# Editing a nanobody against a halobacterial output domain-containing protein

The target is a halobacterial output domain-containing protein from Natronoarchaeum.

Target sequence: MDIPPDAETVEIDLDTAVDVQILELVARVADRPVLELPALFDVVDSEALDVIVRDGIGITAMFEYADCMVHIDGTQIAVELLPG

Starting nanobody, numbered sequentially along the chain: EVKLVESGGGLVQPGGSLRLSCAASGSIHSIIAMGWYRQTPGKQRDLVADIFLGGGTYYGDSVKGRFTISRDNTKNTVYLQMNSLKPEDTAVYYCYGVGHNYRGYWGQGTQVTVSS

Co-folded model of the target and the binder:
């Protein structure tokens, strides 16, 4: 996964639901509280996220969410703020 | 179904402190973040603070450095420690929770009044 140099990156914690980790990182990067974020599962399928993380087969995903670009694979999440 | 119950509001002088509590019950394993909003009459609700299940926190600009949010997972309770209180902190404080399906849960609110 090619991560932009200014993206905020975290390693995925397998003991915590991946959607929680995405929401937390996006809220930090976008500087917005969780209530003010759009619903994550209007943008990405929860089963698809589980497959990427759980199967660990090198699938990567990239999607726009809350004015950010989210990059995810089986090991890490990276978030960058999109230009306005 | 999740129920949120606030406590700890009251009347305090400027410069004083209060600690708010929010206890969650019901299907609490579905909650991913909890926090506090506040509202004065005629205005929309403003974020005070929230805390994610993973421990990350976010604070509104007007309360940074004065308020601290914390979570006791063993009691399913979130606390808001409010120090150096100002009259402009006077509001109804609402506990808020967000679930995995982005369903929001609100408490009934607790009044905080900061007055000399």
């Amino acid at each position: 996964m090619d991560i932009p140099p200014d993206a905020e990156t975290v390693e995925i914690d397998l003991d915590t639901a991946v959607d929680v980790q995405i929401l937390e990182l996006v809220a930090r990067v976008a500087d917005r509280p969780v209530l003010e974020l759009p619903a994550l599962f209007d943008v990405v399928d929860s089963e698809a996220l589980d497959v990427i993380v759980r199967d660990g087969i090198g699938i990567t995903a990239m999607f726009e969410y809350a004015d950010c670009m989210v990059h995810i694979d089986g090991t890490q999440i990276a978030v960058e703020l999109l230009p306005g | 179904e999740v129920k949120l119950v606030e406590s700890g509001g009251g009347l305090v002088q400027p410069g004083g402190s209060l600690r708010l509590s929010c206890a969650a019950s019901g299907s609490i394993h579905s909650i991913i973040a909890m926090g506090w909003y506040r509202q004065t009459p005629g205005k929309q609700r403003d974020l005070v603070a929230d805390i994610f299940l993973g421990g990350g926190t976010y604070y509104g600009d007007s309360v940074k450095g004065r308020f601290t949010i914390s979570r006791d997972n063993t009691k399913n309770t979130v606390y808001l420690q409010m120090n150096s209180l100002k009259p402009e902190d006077t509001a109804v404080y609402y506990c808020y929770g967000v679930g995995h399906n982005y369903r929001g849960y609100w408490g009934q609110g607790t009044q905080v009044t900061v007055s000399s």

Every structure and binding outcome here is a computed prediction, not a measurement.

## D50N/Y96N

The binder's D50, in CDR2, and Y96, in CDR3, both become asparagine. The starting design has no reliable pose, so their contacts are unknown. How does this affect predicted binding?

Result: Negatively, most likely. The mutant has no trustworthy pose either, and neither edit can be singled out.

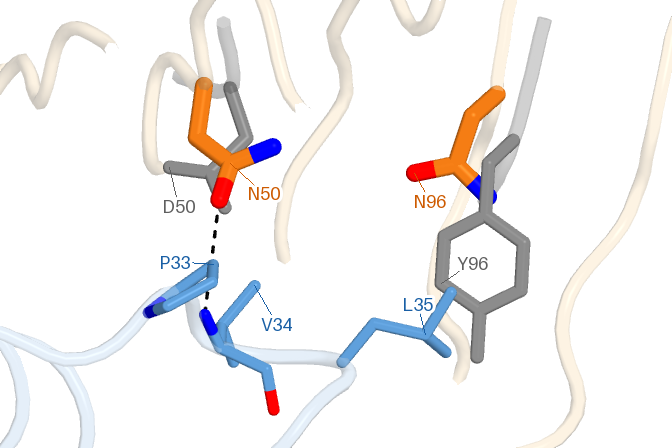
D50N/Y96N with target P33, V34 and L35, showing old side chains in gray, new ones in orange and target residues in blue. In every panel, a dashed line is a polar contact in that particular model; the discussion ignores those that don't recur across predictions.

## D50Y/Y96H

The same two binder residues become tyrosine and histidine. Does predicted binding drop?

Result: Yes, it drops. The pose remains uncertain, so no contact explains the loss.

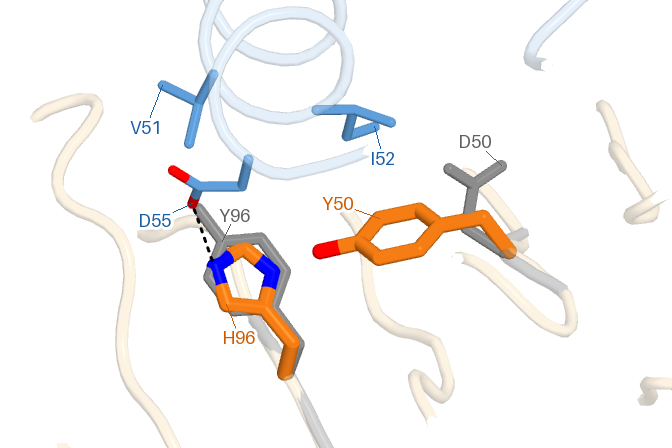
D50Y/Y96H with target V51, I52 and D55, the old binder laid onto the new pose.

## D50L

Binder D50 alone changes, to a hydrophobic leucine. Is complex formation predicted to be favoured or disfavoured?

Result: Disfavoured. There is still no dependable pose, but this time the loss belongs to position 50.

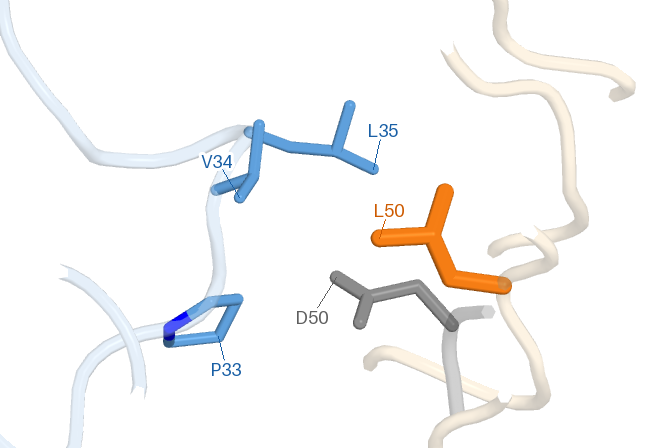
D50L with target P33, V34 and L35.

## D50S

Binder D50 becomes serine, small and polar but uncharged. Which is expected to bind more strongly, the mutant or the working design?

Result: The working design, which is still the starting sequence. The pose is unresolved, but polarity alone seems a poor substitute for aspartate.

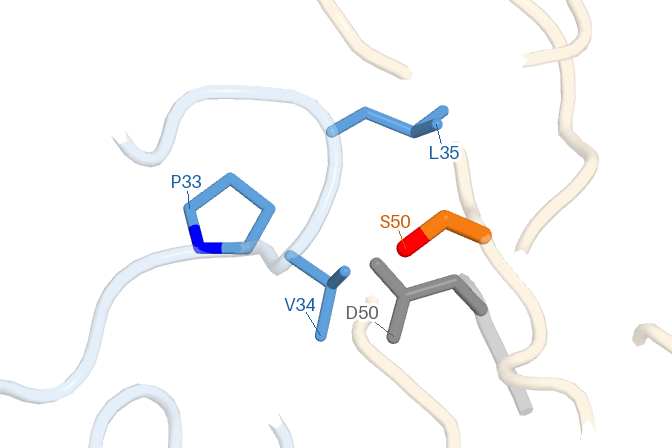
D50S with target P33, V34 and L35.

## D50E

Glutamate lengthens binder D50 by one carbon and keeps its charge. Is predicted binding impaired?

Result: No, it is preserved. The pose stays uncertain, though the single edits so far suggest a preference for an acid here. D50 is retained.

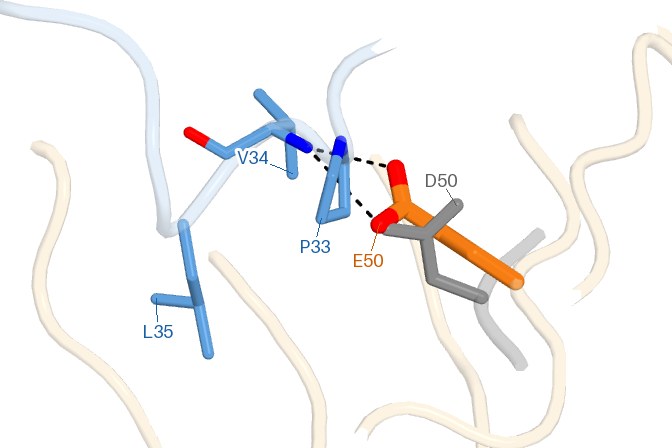
D50E with target P33, V34 and L35.

## G56T

Binder G56 in CDR2, with no established contacts, becomes threonine. What is the impact on predicted binding?

Result: Strongly positive, and a credible pose emerges. T56 rests against E24 and R28 on a target helix and hydrogen bonds to both, while its backbone also bonds to E24. A short side chain with a hydroxyl probably suits these charged neighbours and steadies the loop. G56T enters the working design.

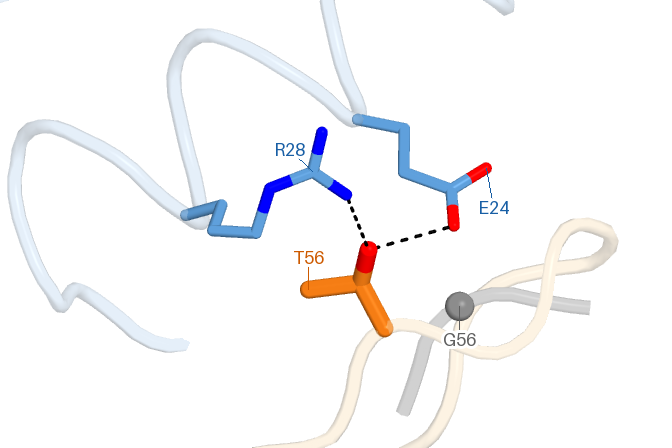
G56T with target E24 and R28.

## G54R

Binder G54, whose backbone hydrogen bonds to target E24, becomes arginine. Does binding fall in the prediction?

Result: Yes, it falls. R54 touches target E24 and forms salt bridges with it and D13, but the backbone bond is gone. The CDR2 turn may need glycine's flexibility more than it needs exposed charge pairs.

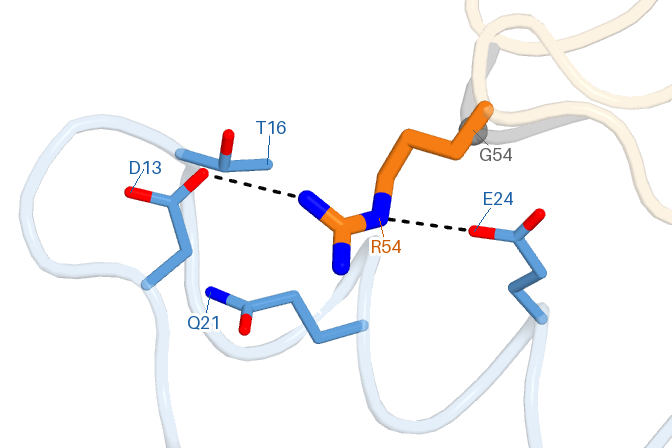
G54R with target D13, T16, Q21 and E24.

## I32F

Binder I32 in CDR1, which touches target V20, becomes phenylalanine. Does the model favour or disfavour the resulting complex?

Result: It favours it. F32 keeps V20 and also reaches target L23 and V34, so the ring probably covers this hydrophobic patch better. I32F is carried forward.

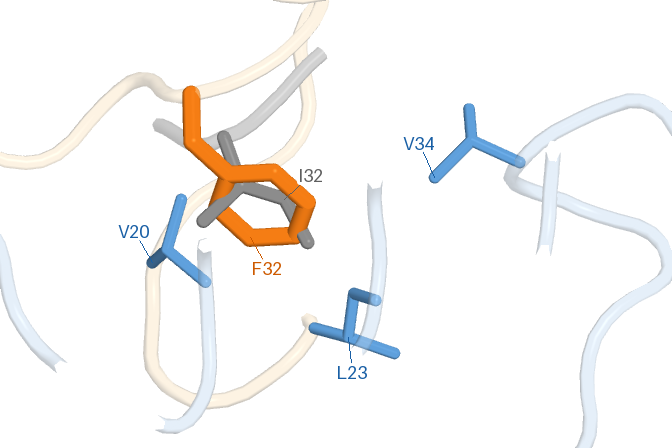
I32F with target V20, L23 and V34.

## Y102I

Binder Y102 in CDR3 lies against target L23 and A39 and hydrogen bonds to Y65 and the P38 backbone. It becomes isoleucine. Is the mutant or the working design the stronger predicted binder?

Result: Neither; they look equivalent. I102 keeps only L23, while binder F32 loses target V34 and binder H100 loses target V20. The tyrosine's hydrogen bonds apparently add little. The working design is unchanged.

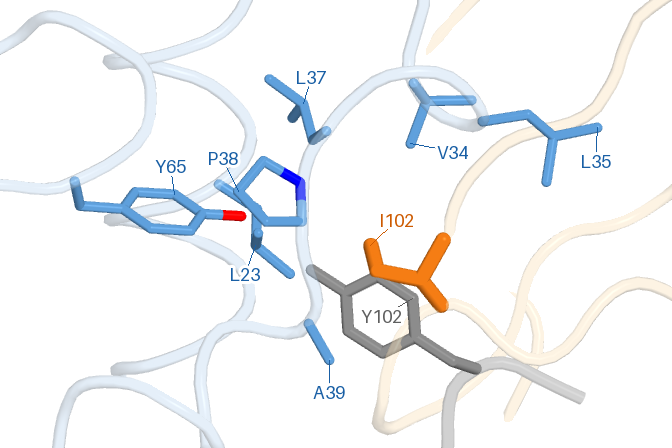
Y102I with target L23, V34, L35, L37, P38, A39 and Y65.

## F52E/Y102I

Y102I is now paired with glutamate at binder F52, a CDR2 ring that sits against target L23, E24, A27 and V34. Is modelled binding impaired?

Result: Yes, severely. E52 keeps V34 and bonds to its backbone, but gives up the other packing and brings a negative charge near target E24. I102 spreads over target L23, V34, L35 and L37. Hydrogen bonds rearrange too, with binder D50 losing its bond to target V34 and binder G55 its bond to target E24. Since Y102I alone is neutral, F52E is the likely cause, through lost hydrophobic contact and charge repulsion.

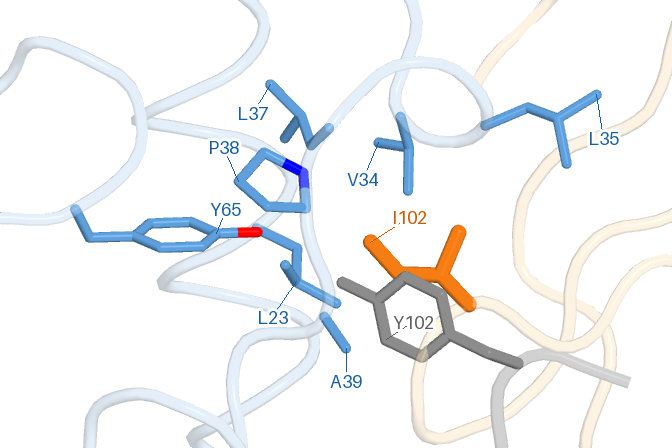
The Y102I edit of this pair with target L23, V34, L35, L37, P38, A39 and Y65.

## F32W/D50E

Binder F32, touching target V20, L23 and V34, becomes tryptophan. Binder D50, which contacts target P33 and V34 and hydrogen bonds to the V34 backbone, becomes glutamate. How does predicted binding respond?

Result: Very negatively. E50 keeps the aspartate's contacts, W32 loses V34, and binder H100 loses target V20. These small shifts do not explain so large a fall. Tryptophan may be too bulky, but D50E was neutral only in a design without a settled pose, so either edit could be responsible.

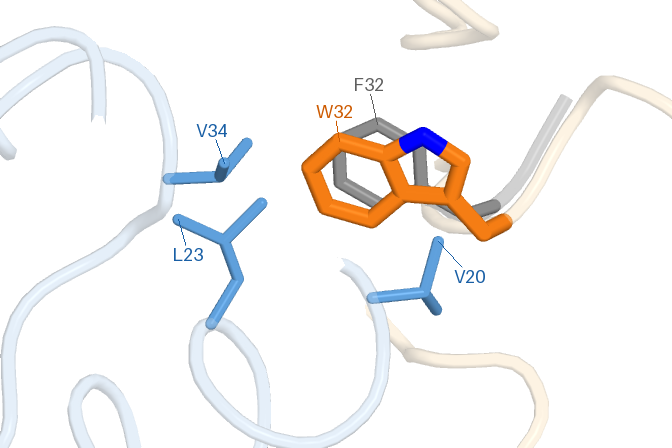
The F32W edit of this pair with target V20, L23 and V34.

## L53K/G104E

Binder L53 in CDR2 becomes lysine, and G104 in CDR3 becomes glutamate. Neither original residue has a lasting contact with the target. Does expected binding drop?

Result: No, it climbs. E104 lies against target L35, presumably using the carbon stretch of its side chain, while K53 finds no stable partner. Binder F32 loses target V34 and binder H100 loses target V20, so those contacts seem dispensable. The L35 contact may help, as may a lysine near an acidic target, but the edits are not tested apart. Both join the working design.

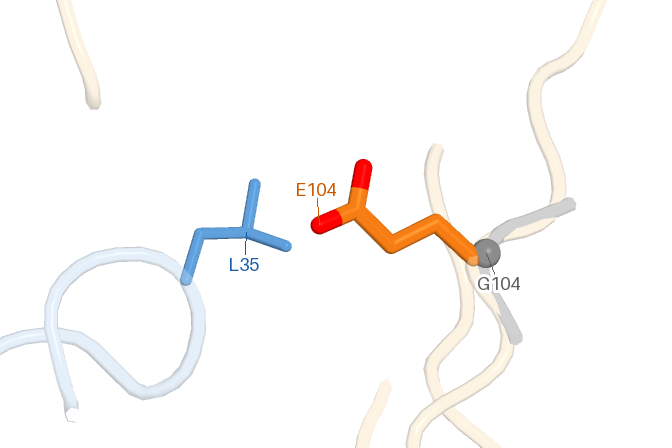
The G104E edit of this pair with target L35.

## F32L/F52Y

Binder F32, now touching target V20 and L23, becomes leucine. Binder F52, against target L23, E24, A27 and V34, becomes tyrosine. Is the predicted complex favoured or disfavoured?

Result: Disfavoured. L32 keeps both partners. Y52 keeps the old contacts, adds target L37, and hydrogen bonds to the backbone of target R32 and V34. Binder G54 gains a backbone bond to target E24, while binder D50 no longer rests against V34. The added contacts do not account for the decline. Leucine may fill the patch less well, or the hydroxyl may crowd D50.

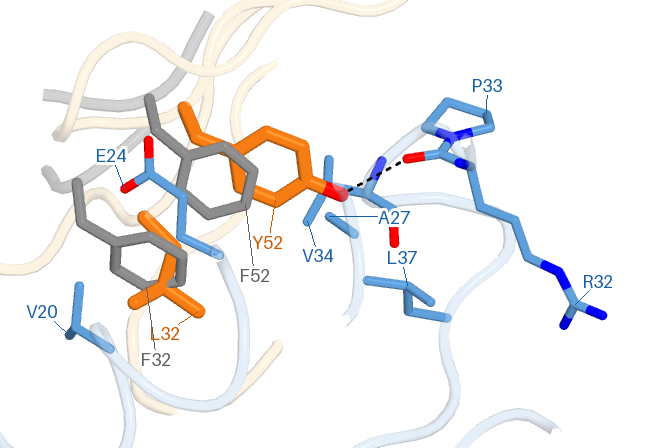
F32L/F52Y with target V20, E24, A27, R32, P33, V34 and L37.

## D50I

Binder D50, beside target P33 and V34 and bonded to the V34 backbone, becomes isoleucine. Which design is predicted to bind more strongly?

Result: The working design, by a wide margin. The mutant no longer settles into a reliable pose. Isoleucine cannot accept the hydrogen bond, which probably anchors the binder despite the hydrophobic surroundings. This agrees with the earlier losses when the acid is removed.

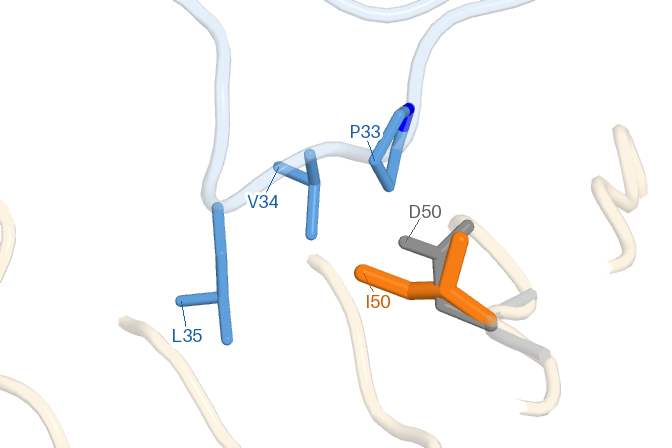
D50I with target P33, V34 and L35, the mutant laid onto the earlier design's pose.

## Y102F

Binder Y102, which now touches only target L23, loses its hydroxyl to become phenylalanine. Does this impair computed binding?

Result: No, it is preserved. F102 adds target L37, P38 and A39 without a clear benefit. As with isoleucine, hydrophobic contact with L23 appears sufficient. Y102 stays.

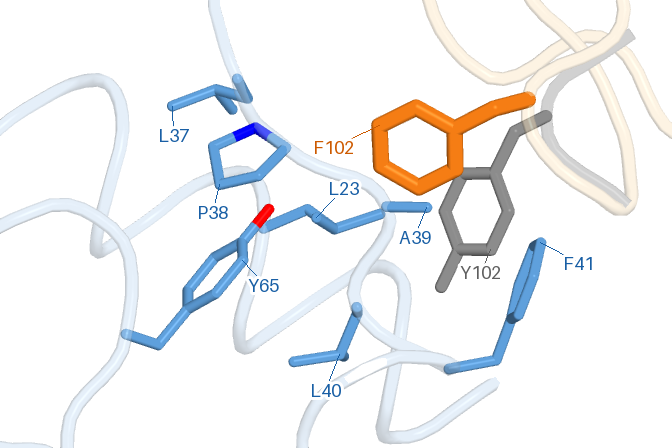
Y102F with target L23, L37, P38, A39, L40, F41 and Y65.

## N101R

Binder N101 in CDR3, which only grazes target F41, becomes arginine. What is the effect on predicted binding?

Result: Negligible, most likely. R101 makes no persistent contact, suggesting that this position lies at the edge of the interface. N101 is kept.

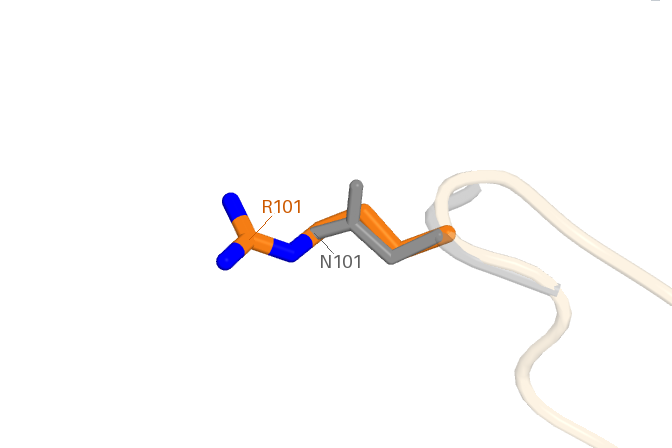
N101R, with no target residue close enough to be drawn.

## T56W

Binder T56, which touches and hydrogen bonds to target E24 and R28, becomes tryptophan. Does modelled binding drop?

Result: Yes, sharply. W56 keeps the backbone bond to E24 and lies against target E24, A27 and R28, and binder F32 regains target V34. However, the side-chain hydrogen bonds to E24 and R28 disappear. Extra surface evidently cannot replace the hydroxyl, which glycine also lacks.

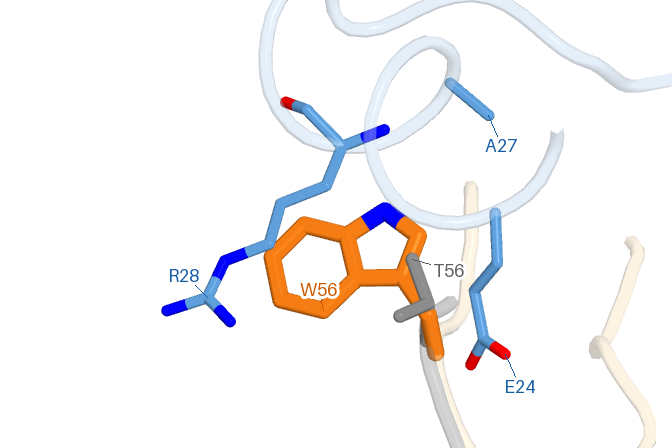
T56W with target E24, A27 and R28.

## What this target wants from a binder

The best design carries I32F/L53K/G56T/G104E. Its predicted binding is far better than that of the starting nanobody, and its interface is modelled with moderate confidence.

Final sequence: EVKLVESGGGLVQPGGSLRLSCAASGSIHSIFAMGWYRQTPGKQRDLVADIFKGGTTYYGDSVKGRFTISRDNTKNTVYLQMNSLKPEDTAVYYCYGVGHNYREYWGQGTQVTVSS

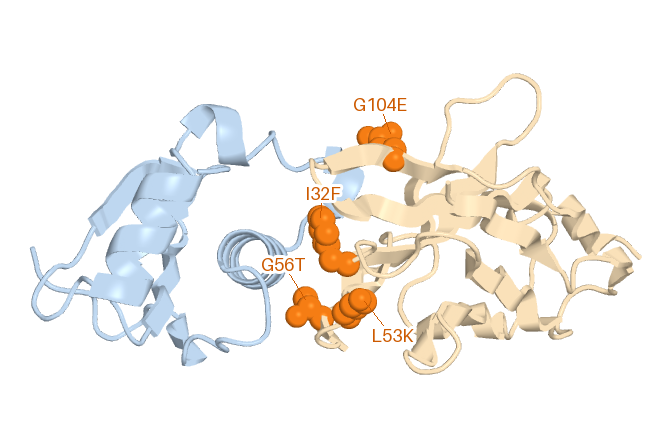
The final complex, with the target in pale blue, the binder in pale orange and side chains that differ from the start as orange spheres.

The predictions favour a binder led by CDR2, with a small hydroxyl-bearing residue at position 56 to bond with target E24 and R28. Glycines 54 and 55 keep the backbone close to E24. Position 50 prefers an acid, with aspartate the safest choice, to meet the target's V34 backbone.

Between these polar anchors, the models favour hydrophobic cover, with phenylalanine at binder positions 32 and 52 over the target's V20, L23, A27 and V34. Binder Y96, E104 and W106 surround target L35, and binder Y58 lies along the D31–P33 loop, where binder K64 pairs with target D31. Of these surrounding residues, only Y96 and E104 are probed, and only in paired edits. Position 102 accepts tyrosine, phenylalanine or isoleucine against target L23, and position 101 tolerates arginine.

The predictions argue against removing the acid at 50, placing arginine at 54 or tryptophan at 56, and probably against an acid at 52, close to target E24. The pairs F32W/D50E and F32L/F52Y are also disfavoured. Additional contacts alone are a poor guide, since several mutants gain them and still lose predicted binding.